Engineer: How does a small protein grip a surface that mixes oily side chains with charges of both signs? That is the problem at this site on holo-[acyl-carrier-protein] synthase from Deinococcus deserti.

The target sequence is: MIVAVGHDLIEIERIRRMLLREGPRAQKLFAPCELEYAARLSDPTPSLAARFAAKEAFQKVWPRPHGWRDVWVERERTPDGPFPFTPPVLGFTETIAEEMRERGWVAHLTLTHTKEHASAVVVLEER

The starting 63-residue minibinder is: MSLVRVRVHLLVRDRETGELEPVRTYSEVVDDDPDAIPFAQVFAQASVSDDEELVGVRVEIDR

Folding the sequences together gives this model.
């Protein structure tokens, strides 16, 4: 059963200006795995913007306030599969993960971007 | 280009003790810019650690 749906759309150039203006302070908005993934790209900003959008989209489905770094985007390795990594999924601090287990909730994520915008959709489902 | 003061007030509970802390306020001067103002809130929210529970957020803008 669908509990909630969250969506966020952000201009990539807003994130680019923020990264330039804030320098190391802005890097603290992202998990190490997010920064590491983005650093492999020739232009990391669309990827970071999509991850920023994912955090915003999750904020719209979660029933209470939480820390900005309590949710992140990750990819898992799939050594036995046809592709080296899973599609992107949300990771959580233990506090959020525990509540999700208690409620029987799972979060679904999709990301996309163009040259100008990044978007994320989060669907919170009760199994 | 004009500047505004953004104040972000956080209501935080210590998870170990269950007690509410005094209101935590972050204040910064930013461009009066629809981009810069929301980021001030994000940076304040990023200050909340794992051993803390964010209970409420309020944003005030002095123009």
């Amino acid at each position: 059963m669908i509990v909630a749906v969250g969506h966020d759309l952000i201009e990539i150039e807003r994130i680019r200006r923020m990264l330039l203006r804030e320098g190391p302070r802005a890097q603290k908005l992202f998990a190490p795995c997010e920064l590491e993934y983005a650093a492999r790209l020739s232009d990391p900003t669309p990827s970071l913007a999509a991850r920023f959008a994912a955090k915003e989209a999750f904020q719209k489905v979660w029933p209470r306030p939480h820390g900005w770094r309590d949710v992140w985007v990750e990819r898992e390795r799939t050594p036995d599969g046809p592709f080296p990594f899973t599609p992107p999924v949300l990771g959580f601090t233990e506090t959020i993960a525990e509540e999700m287990r208690e409620r029987g909730w799972v979060a679904h994520l999709t990301l996309t971007h163009t040259k100008e915008h990044a978007s994320a959709v989060v669907v919170l489902e009760e199994r | 280009m004009s500047l505004v003061r953004v104040r972000v007030h956080l209501l935080v509970r210590d998870r170990e003790t269950g007690e509410l802390e005094p209101v935590r306020t972050y204040s910064e001067v930013v461009d009066d810019d629809p981009d810069a103002i929301p980021f001030a809130q994000v940076f304040a929210q990023a200050s909340v650690s794992d051993d803390e529970e964010l209970v409420g957020v309020r944003v005030e803008i002095d123009r």

Analyst: It has to cover the nonpolar groups without stranding charges away from water or a partner. All structures and binding effects here are computed, not measured, and may be mistaken.

The binder's helix lays Phe39, Val42 and Phe43 across a target patch that includes Met18, Leu29, Phe52 and Trp68. Nearby, binder Glu28 pairs with target Arg25, and binder Asp35 with target Arg14 and Arg17. Every swap is in the binder, and each variant is compared with the parent sequence, the best design so far.

Engineer: What does Phe39Glu + Val42Arg + Leu54Phe + Val55Tyr do?

Analyst: It is predicted to be damaging, and no reliable pose emerges. Phe39 and Val42 both lie against target Phe52, so putting charges there is a plausible cause, though the two strand swaps could contribute.

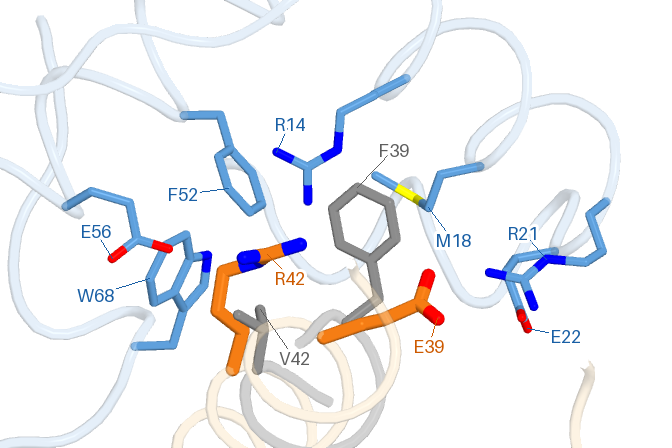
Phe39Glu + Val42Arg laid onto the parent's pose near target Met18, Phe52 and Trp68, with old side chains gray, new ones orange and target residues blue. Here and below, any dashes link polar atoms that lie close in one sampled model; the description keeps to bonds found in a majority of the models.

Engineer: How about Ala46Glu + Asp50Gly?

Analyst: This pair is predicted to be damaging, leaving the binder's placement uncertain. Helix residue Ala46 rests on target Trp68 and hydrogen-bonds through its backbone to target Arg69. Glutamate may crowd that spot, or glycine may loosen the loop at 50.

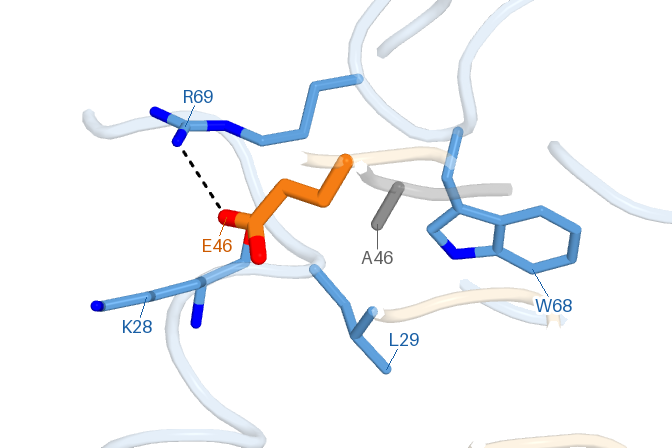
Ala46Glu beside target Lys28, Leu29, Trp68 and Arg69.

Engineer: And Pro38Tyr + Glu53Gln?

Analyst: These are predicted to be advantageous, and both enter the parent sequence. In the helix, Pro38 only grazes target Arg14, whereas tyrosine reaches target Phe52 and hydrogen-bonds to target Glu56, using both its aromatic and its polar character. Gln53 just brushes target Thr95. Binder Arg15 and Asp50 also gain salt bridges to target Asp70 and Arg69, respectively, while binder Gln45 loses its hydrogen bonds. Tyrosine's share of the gain is not isolated.

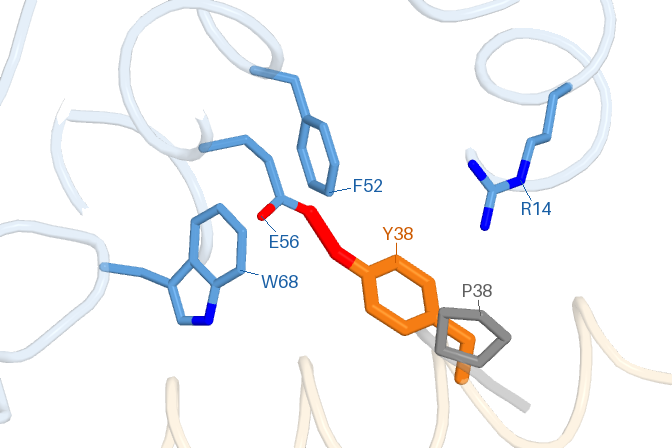
Pro38Tyr with target Arg14, Phe52, Glu56 and Trp68.

Engineer: What happens with Tyr38His + Phe43Leu?

Analyst: The pair is predicted to be tolerated, without a gain, so the parent sequence stays. Histidine keeps the hydrogen bond to target Glu56 but loses Phe52. Leucine still touches target Glu22, Arg25 and Leu29, giving up Met18 and Ala26. Position 43 apparently needs no aromatic ring.

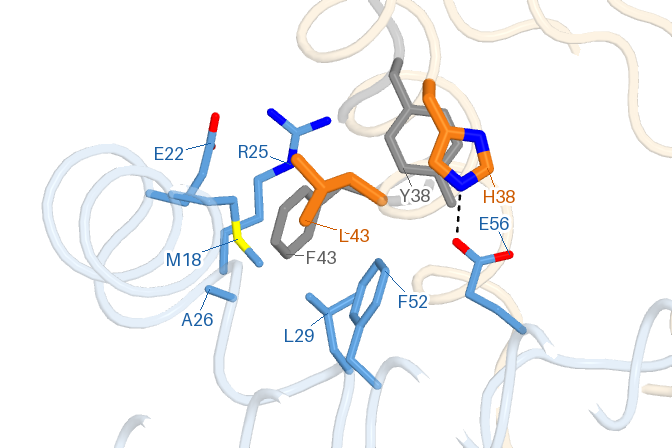
Tyr38His + Phe43Leu among target Glu22, Arg25, Leu29 and Glu56.

Engineer: What about Asp35Arg + Phe43Ala + Asp50Asn + Gln53Ile?

Analyst: The prediction is severely damaging, with no trustworthy complex. Arginine at 35 would face the target arginines that aspartate pairs with, alanine strips most of the side chain at 43, and asparagine removes the charge facing target Arg69. Any of these could be responsible.

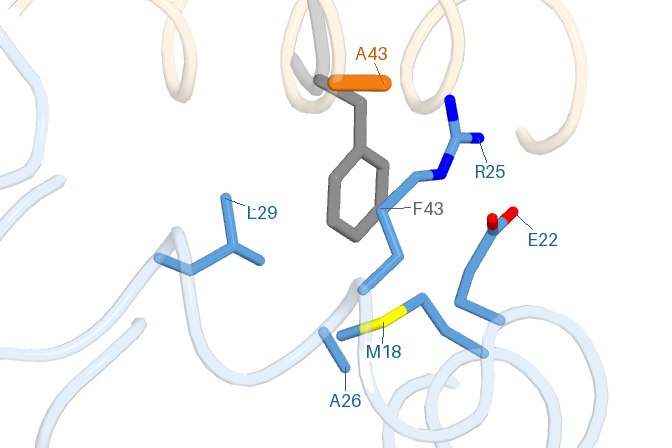
Phe43Ala laid onto the parent's pose by target Met18, Arg25 and Leu29.

Engineer: How does Glu28Gln + Asp35Asn fare?

Analyst: It is predicted to be very damaging, and the binder finds no dependable position. Amides nearly match the acids in shape but cannot form salt bridges to target Arg25, Arg14 and Arg17. That suggests charge matters at one or both positions.

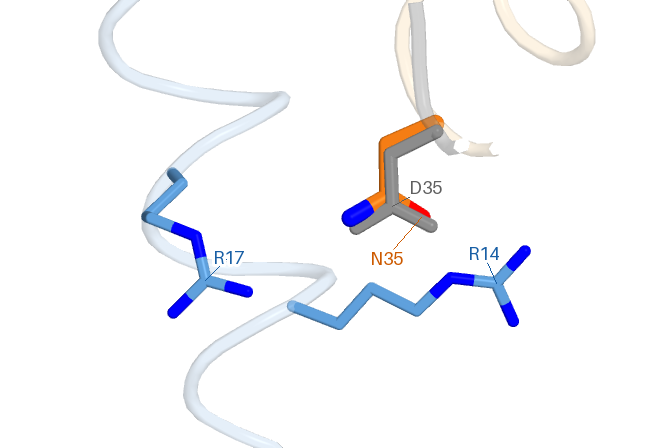
Asp35Asn laid onto the parent's pose beside target Arg14 and Arg17.

Engineer: And Ser2Pro + Phe39Met?

Analyst: This variant is predicted to be advantageous and becomes the parent sequence. Position 2, in a loop, has no steady target contact before or after. Met39 keeps target Phe52 but loses phenylalanine's contacts with Arg14 and Met18, and neighboring binder residues lose some packing too. The contacts do not explain the gain.

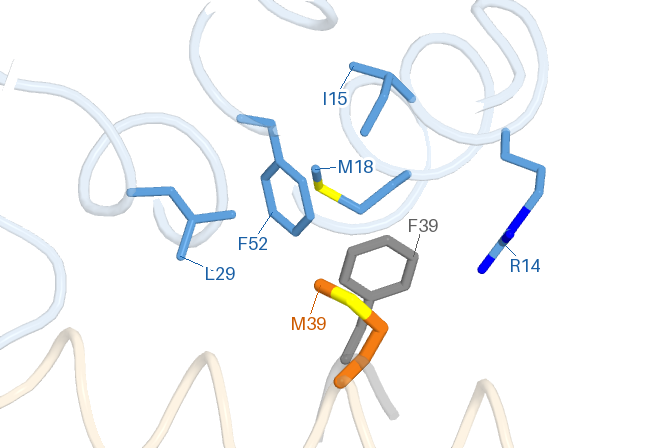
Phe39Met near target Arg14, Met18 and Phe52.

Engineer: What comes of Asp35Lys + Gln45Leu + Val48Trp + Gln53Val?

Analyst: The set is predicted to be highly damaging, and its docking is unresolved. Lysine brings a positive charge near target Arg14, which Asp35 only skims in this parent sequence. Tryptophan might disturb the loop where Val48's backbone hydrogen-bonds to target Arg69. The replaced glutamines make only faint contacts.

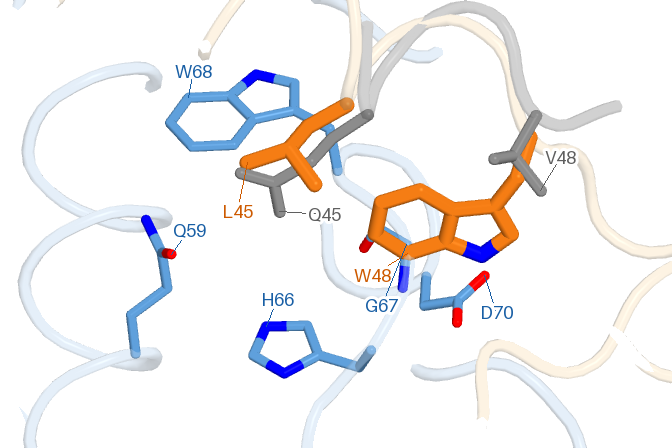
Gln45Leu + Val48Trp laid onto the parent's pose near target Gln59, Trp68 and Asp70.

Engineer: What does Glu28Lys + Asp35Glu give?

Analyst: A strongly damaging prediction, with no credible pose. Position 35 stays acidic, while strand position 28 reverses its charge opposite target Arg25. Repulsion replacing a salt bridge is the likelier cause, although the longer acid at 35 may also fit poorly.

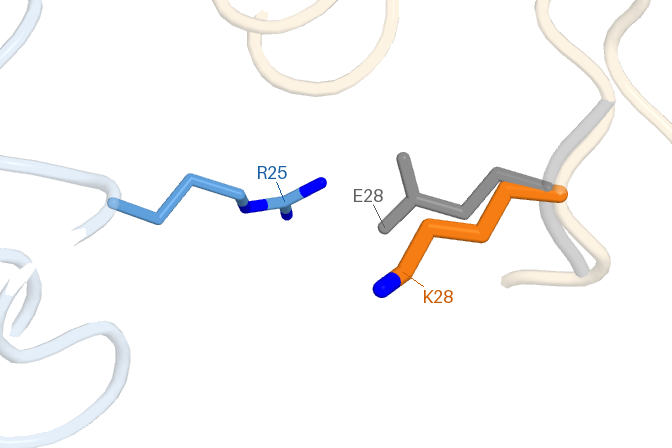
Glu28Lys laid onto the parent's pose opposite target Arg25.

Engineer: How about Phe43Trp + Val55Ile?

Analyst: Together they are predicted to be tolerated, but are not carried forward. Tryptophan touches target Glu22, Arg25 and Leu29 while losing Met18 and Ala26, and position 55 still grazes target Pro65. Binder Tyr38 gains a hydrogen bond to target Gln59 as binder Glu28 loses its salt bridge, so that bridge is not always essential.

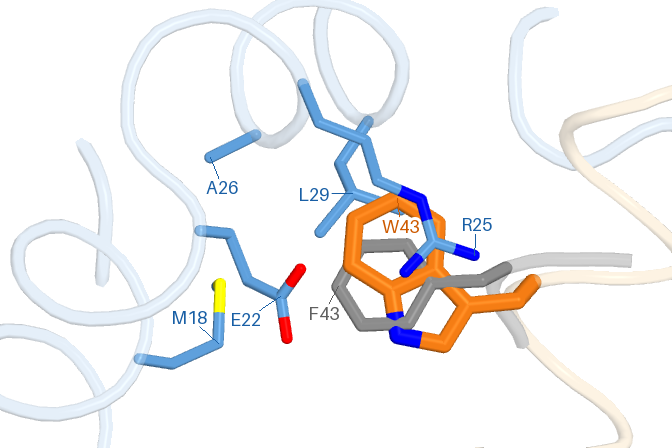
Phe43Trp against target Glu22, Arg25 and Leu29.

Engineer: And Phe43Met + Leu54Ser?

Analyst: This is predicted to be severely damaging, with no settled arrangement of the chains. Strand residue Leu54 covers target His66 and Gly67, which small, polar serine probably cannot do. Flexible methionine may also be a poor substitute at 43, and the two effects cannot be separated.

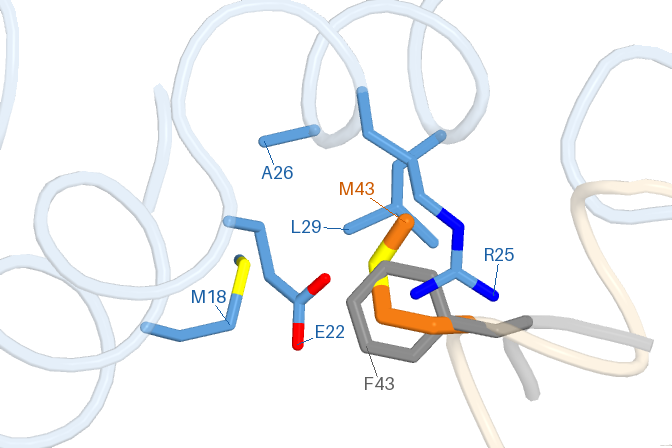
Phe43Met among target Met18, Glu22, Arg25, Ala26 and Leu29.

Engineer: What about Ala46Arg + Leu54Met?

Analyst: The pair is predicted to be very damaging, and the modelled pose is unreliable. Ala46 sits close enough to bond to target Arg69 through its backbone. Arginine would add bulk and positive charge beside that residue and target Lys28, which seems more disruptive than methionine at 54.

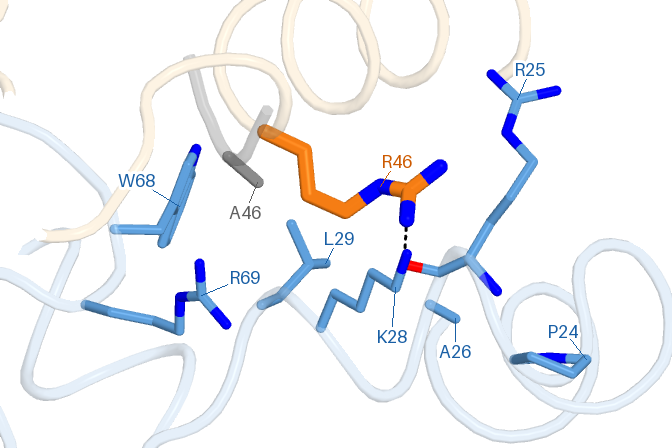
Ala46Arg near target Lys28, Leu29, Trp68 and Arg69.

Engineer: How does Phe43Leu + Gln45Glu + Ser49Glu compare?

Analyst: It is predicted to be advantageous, and all three join the parent sequence. Leu43 lies against target Glu22, Arg25 and Ala26. Where Gln45 makes glancing contacts, glutamate hydrogen-bonds to target Trp68. In the loop, Glu49 lightly touches target Lys28 and Arg69, where serine grazes only the arginine. Since leucine was part of a neutral variant earlier, the acids may supply the gain by complementing this positive region.

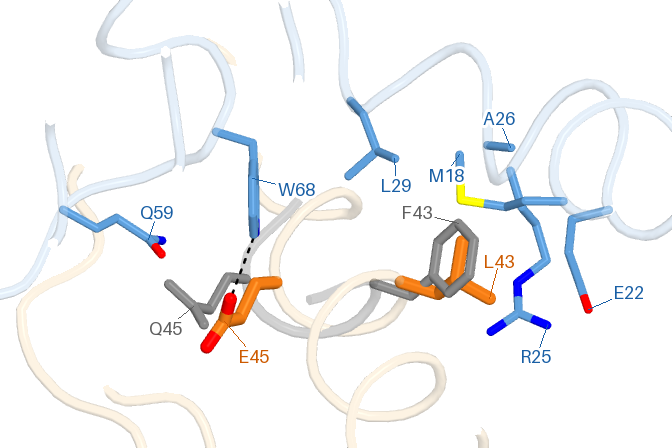
Phe43Leu + Gln45Glu with target Glu22, Arg25, Ala26 and Trp68.

Engineer: And Gln41Lys + Val55Leu?

Analyst: These are predicted to be advantageous and are kept. Helix position 41 goes from no steady contact to brushing target Gln59, and position 55 still just reaches target Pro65. Binder Val42 gains packing against target Phe52, which hints at better seating, but the direct contacts explain little.

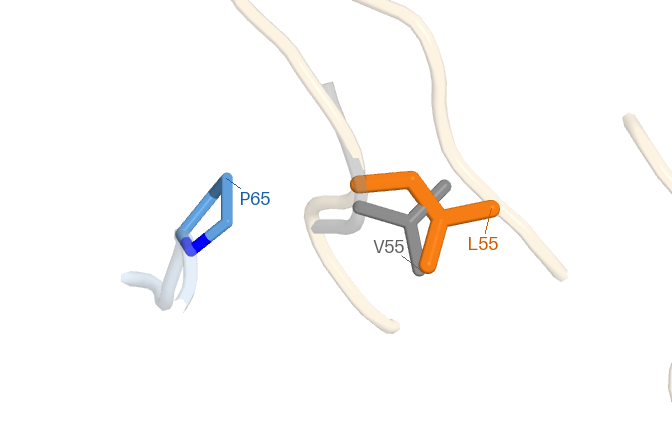
Val55Leu beside target Pro65.

Engineer: What does Glu16Ala + Tyr26Val + Ala46Gly + Asp51Ser do?

Analyst: The combination is predicted to be advantageous, making it the new parent sequence. Positions 16, 26 and 51 have no steady target contact in either form. Glycine gives up alanine's packing on target Lys28 and Leu29 but keeps the backbone bond to Arg69. Removing the methyl group might ease a tight fit, though the other swaps could act through the binder's fold or charge.

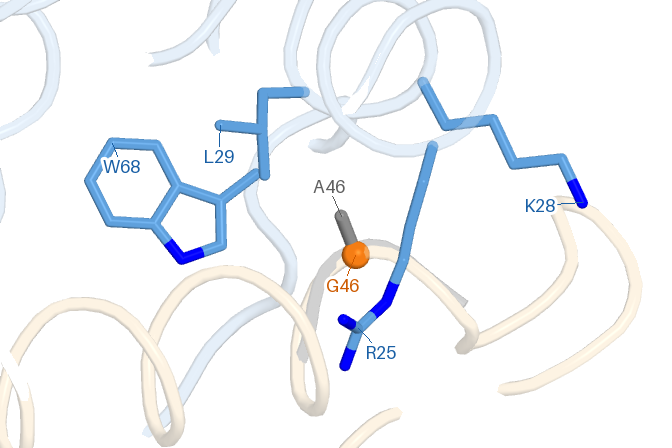
Ala46Gly near target Lys28, Leu29 and Trp68.

Engineer: What about Asp35Tyr + Asp50Tyr?

Analyst: The result is predicted to be heavily damaging. Tyr35 packs against target Arg14 and Tyr50 scarcely reaches target Arg69, replacing two salt bridges. Binder Glu49 takes over the pairing with Arg69, apparently without making up the loss. These arginines seem to favor opposite charge over aromatic surface.

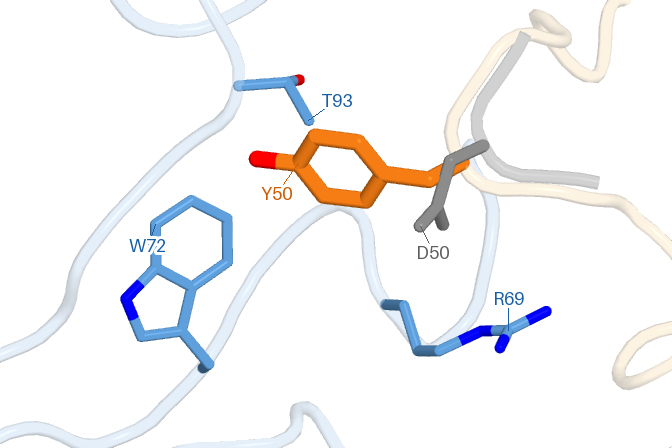
Asp50Tyr with target Arg69, Trp72 and Thr93.

Engineer: And Leu43Met + Gly46Asn + Leu54Phe + Leu55Gly?

Analyst: This variant is predicted to be strongly damaging. Asn46 adds hydrogen bonds to target Arg69 and the Lys28 backbone, plus packing on Leu29 and Trp68, and Phe54 adds target Pro65. Yet Met43 loses target Ala26, and binder Arg15 and Glu28 lose their salt bridges. Extra bulk may shift the binder, or glycine may weaken the strand at 55. More local contacts need not make a better design.

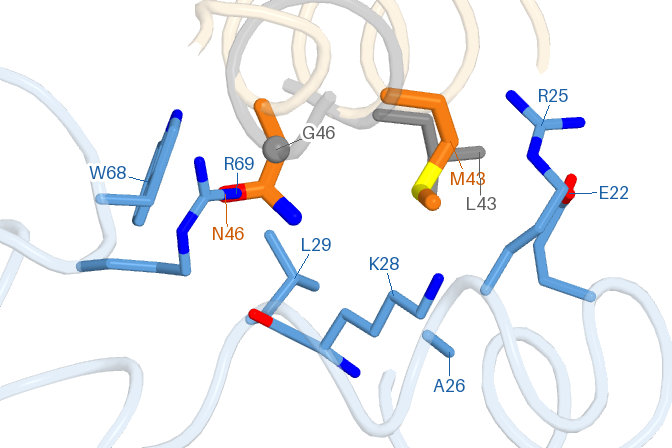
Leu43Met + Gly46Asn among target Arg25, Lys28, Trp68 and Arg69.

Engineer: How about Val26Tyr + Leu43Ala + Glu49Lys + Leu55Ile?

Analyst: It is predicted to be severely damaging, with no convincing placement. Tyrosine at 26 and isoleucine at 55 both occur in earlier well-placed designs. Suspicion therefore falls on alanine, too short to replace Leu43 against the target helix, and on lysine beside target Arg69.

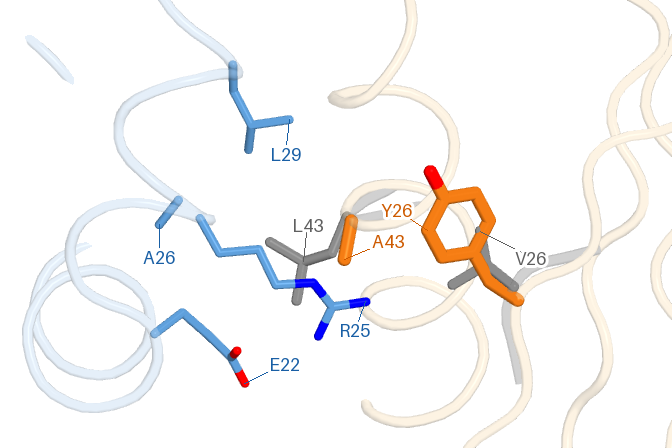
Val26Tyr + Leu43Ala laid onto the parent's pose near target Glu22, Arg25 and Ala26.

Engineer: And Gly56Ala + Ile61Val?

Analyst: These strand swaps are predicted to be tolerated, and the parent sequence stands. Position 56 only grazes target Pro65 and position 61 has no steady contact, before or after, so the interface hardly changes.

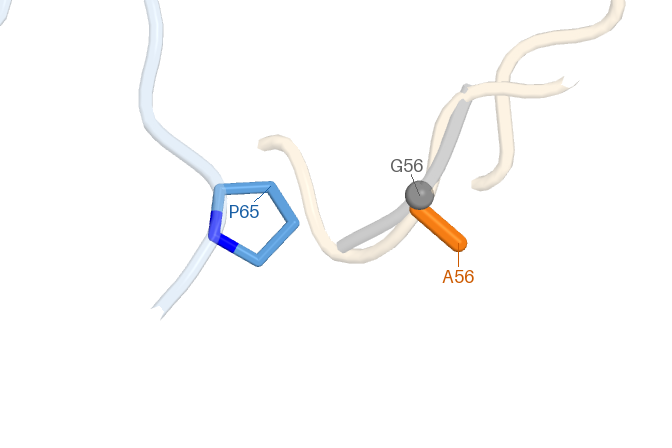
Gly56Ala beside target Pro65.

Engineer: Which design comes out best overall?

Analyst: The parent sequence formed by Glu16Ala + Tyr26Val + Ala46Gly + Asp51Ser, which also carries all the earlier accepted swaps. It is predicted to be far better than the start, with a confidently modelled interface.

Its sequence is: MPLVRVRVHLLVRDRATGELEPVRTVSEVVDDDPDAIYMAKVLAEGSVEDSEQLLGVRVEIDR

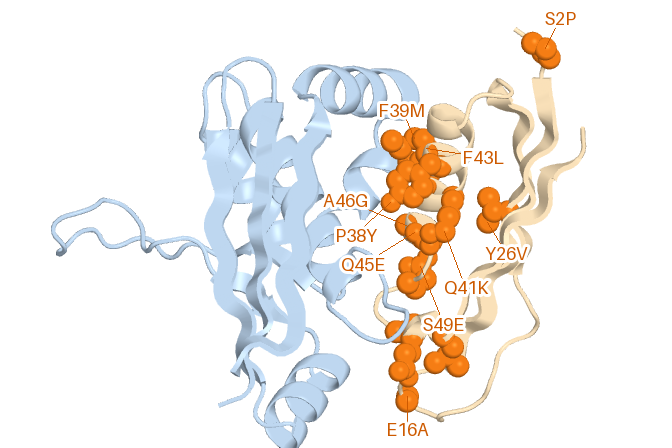
The final complex, with the target pale blue, the binder pale orange and side chains that differ from the start as orange spheres.

Engineer: So what does this target want from a binder?

Analyst: The predictions favor a nonpolar helix face ringed by matched charges. Binder Met39 covers target Met18, and binder Val42 meets target Leu29, Phe52 and Trp68. Position 43 suits leucine, phenylalanine or tryptophan, and binder Leu54 covers target His66 and Gly67. Binder Tyr38 and Glu45 supply hydrogen bonds to target Glu56 and Trp68. Position 46 does best with glycine or alanine, its backbone joining that of Val48 in bonding to target Arg69.

Around the edge, the predictions favor binder Glu28, Asp35 and Asp50 opposite target Arg25, Arg14 and Arg69, respectively, and binder Arg15 opposite target Asp70. They disfavor variants that neutralize or reverse those acids, put charges at 39 and 42, enlarge 46, or place alanine or methionine at 43. Every variant combines swaps, so each single-position preference remains an inference.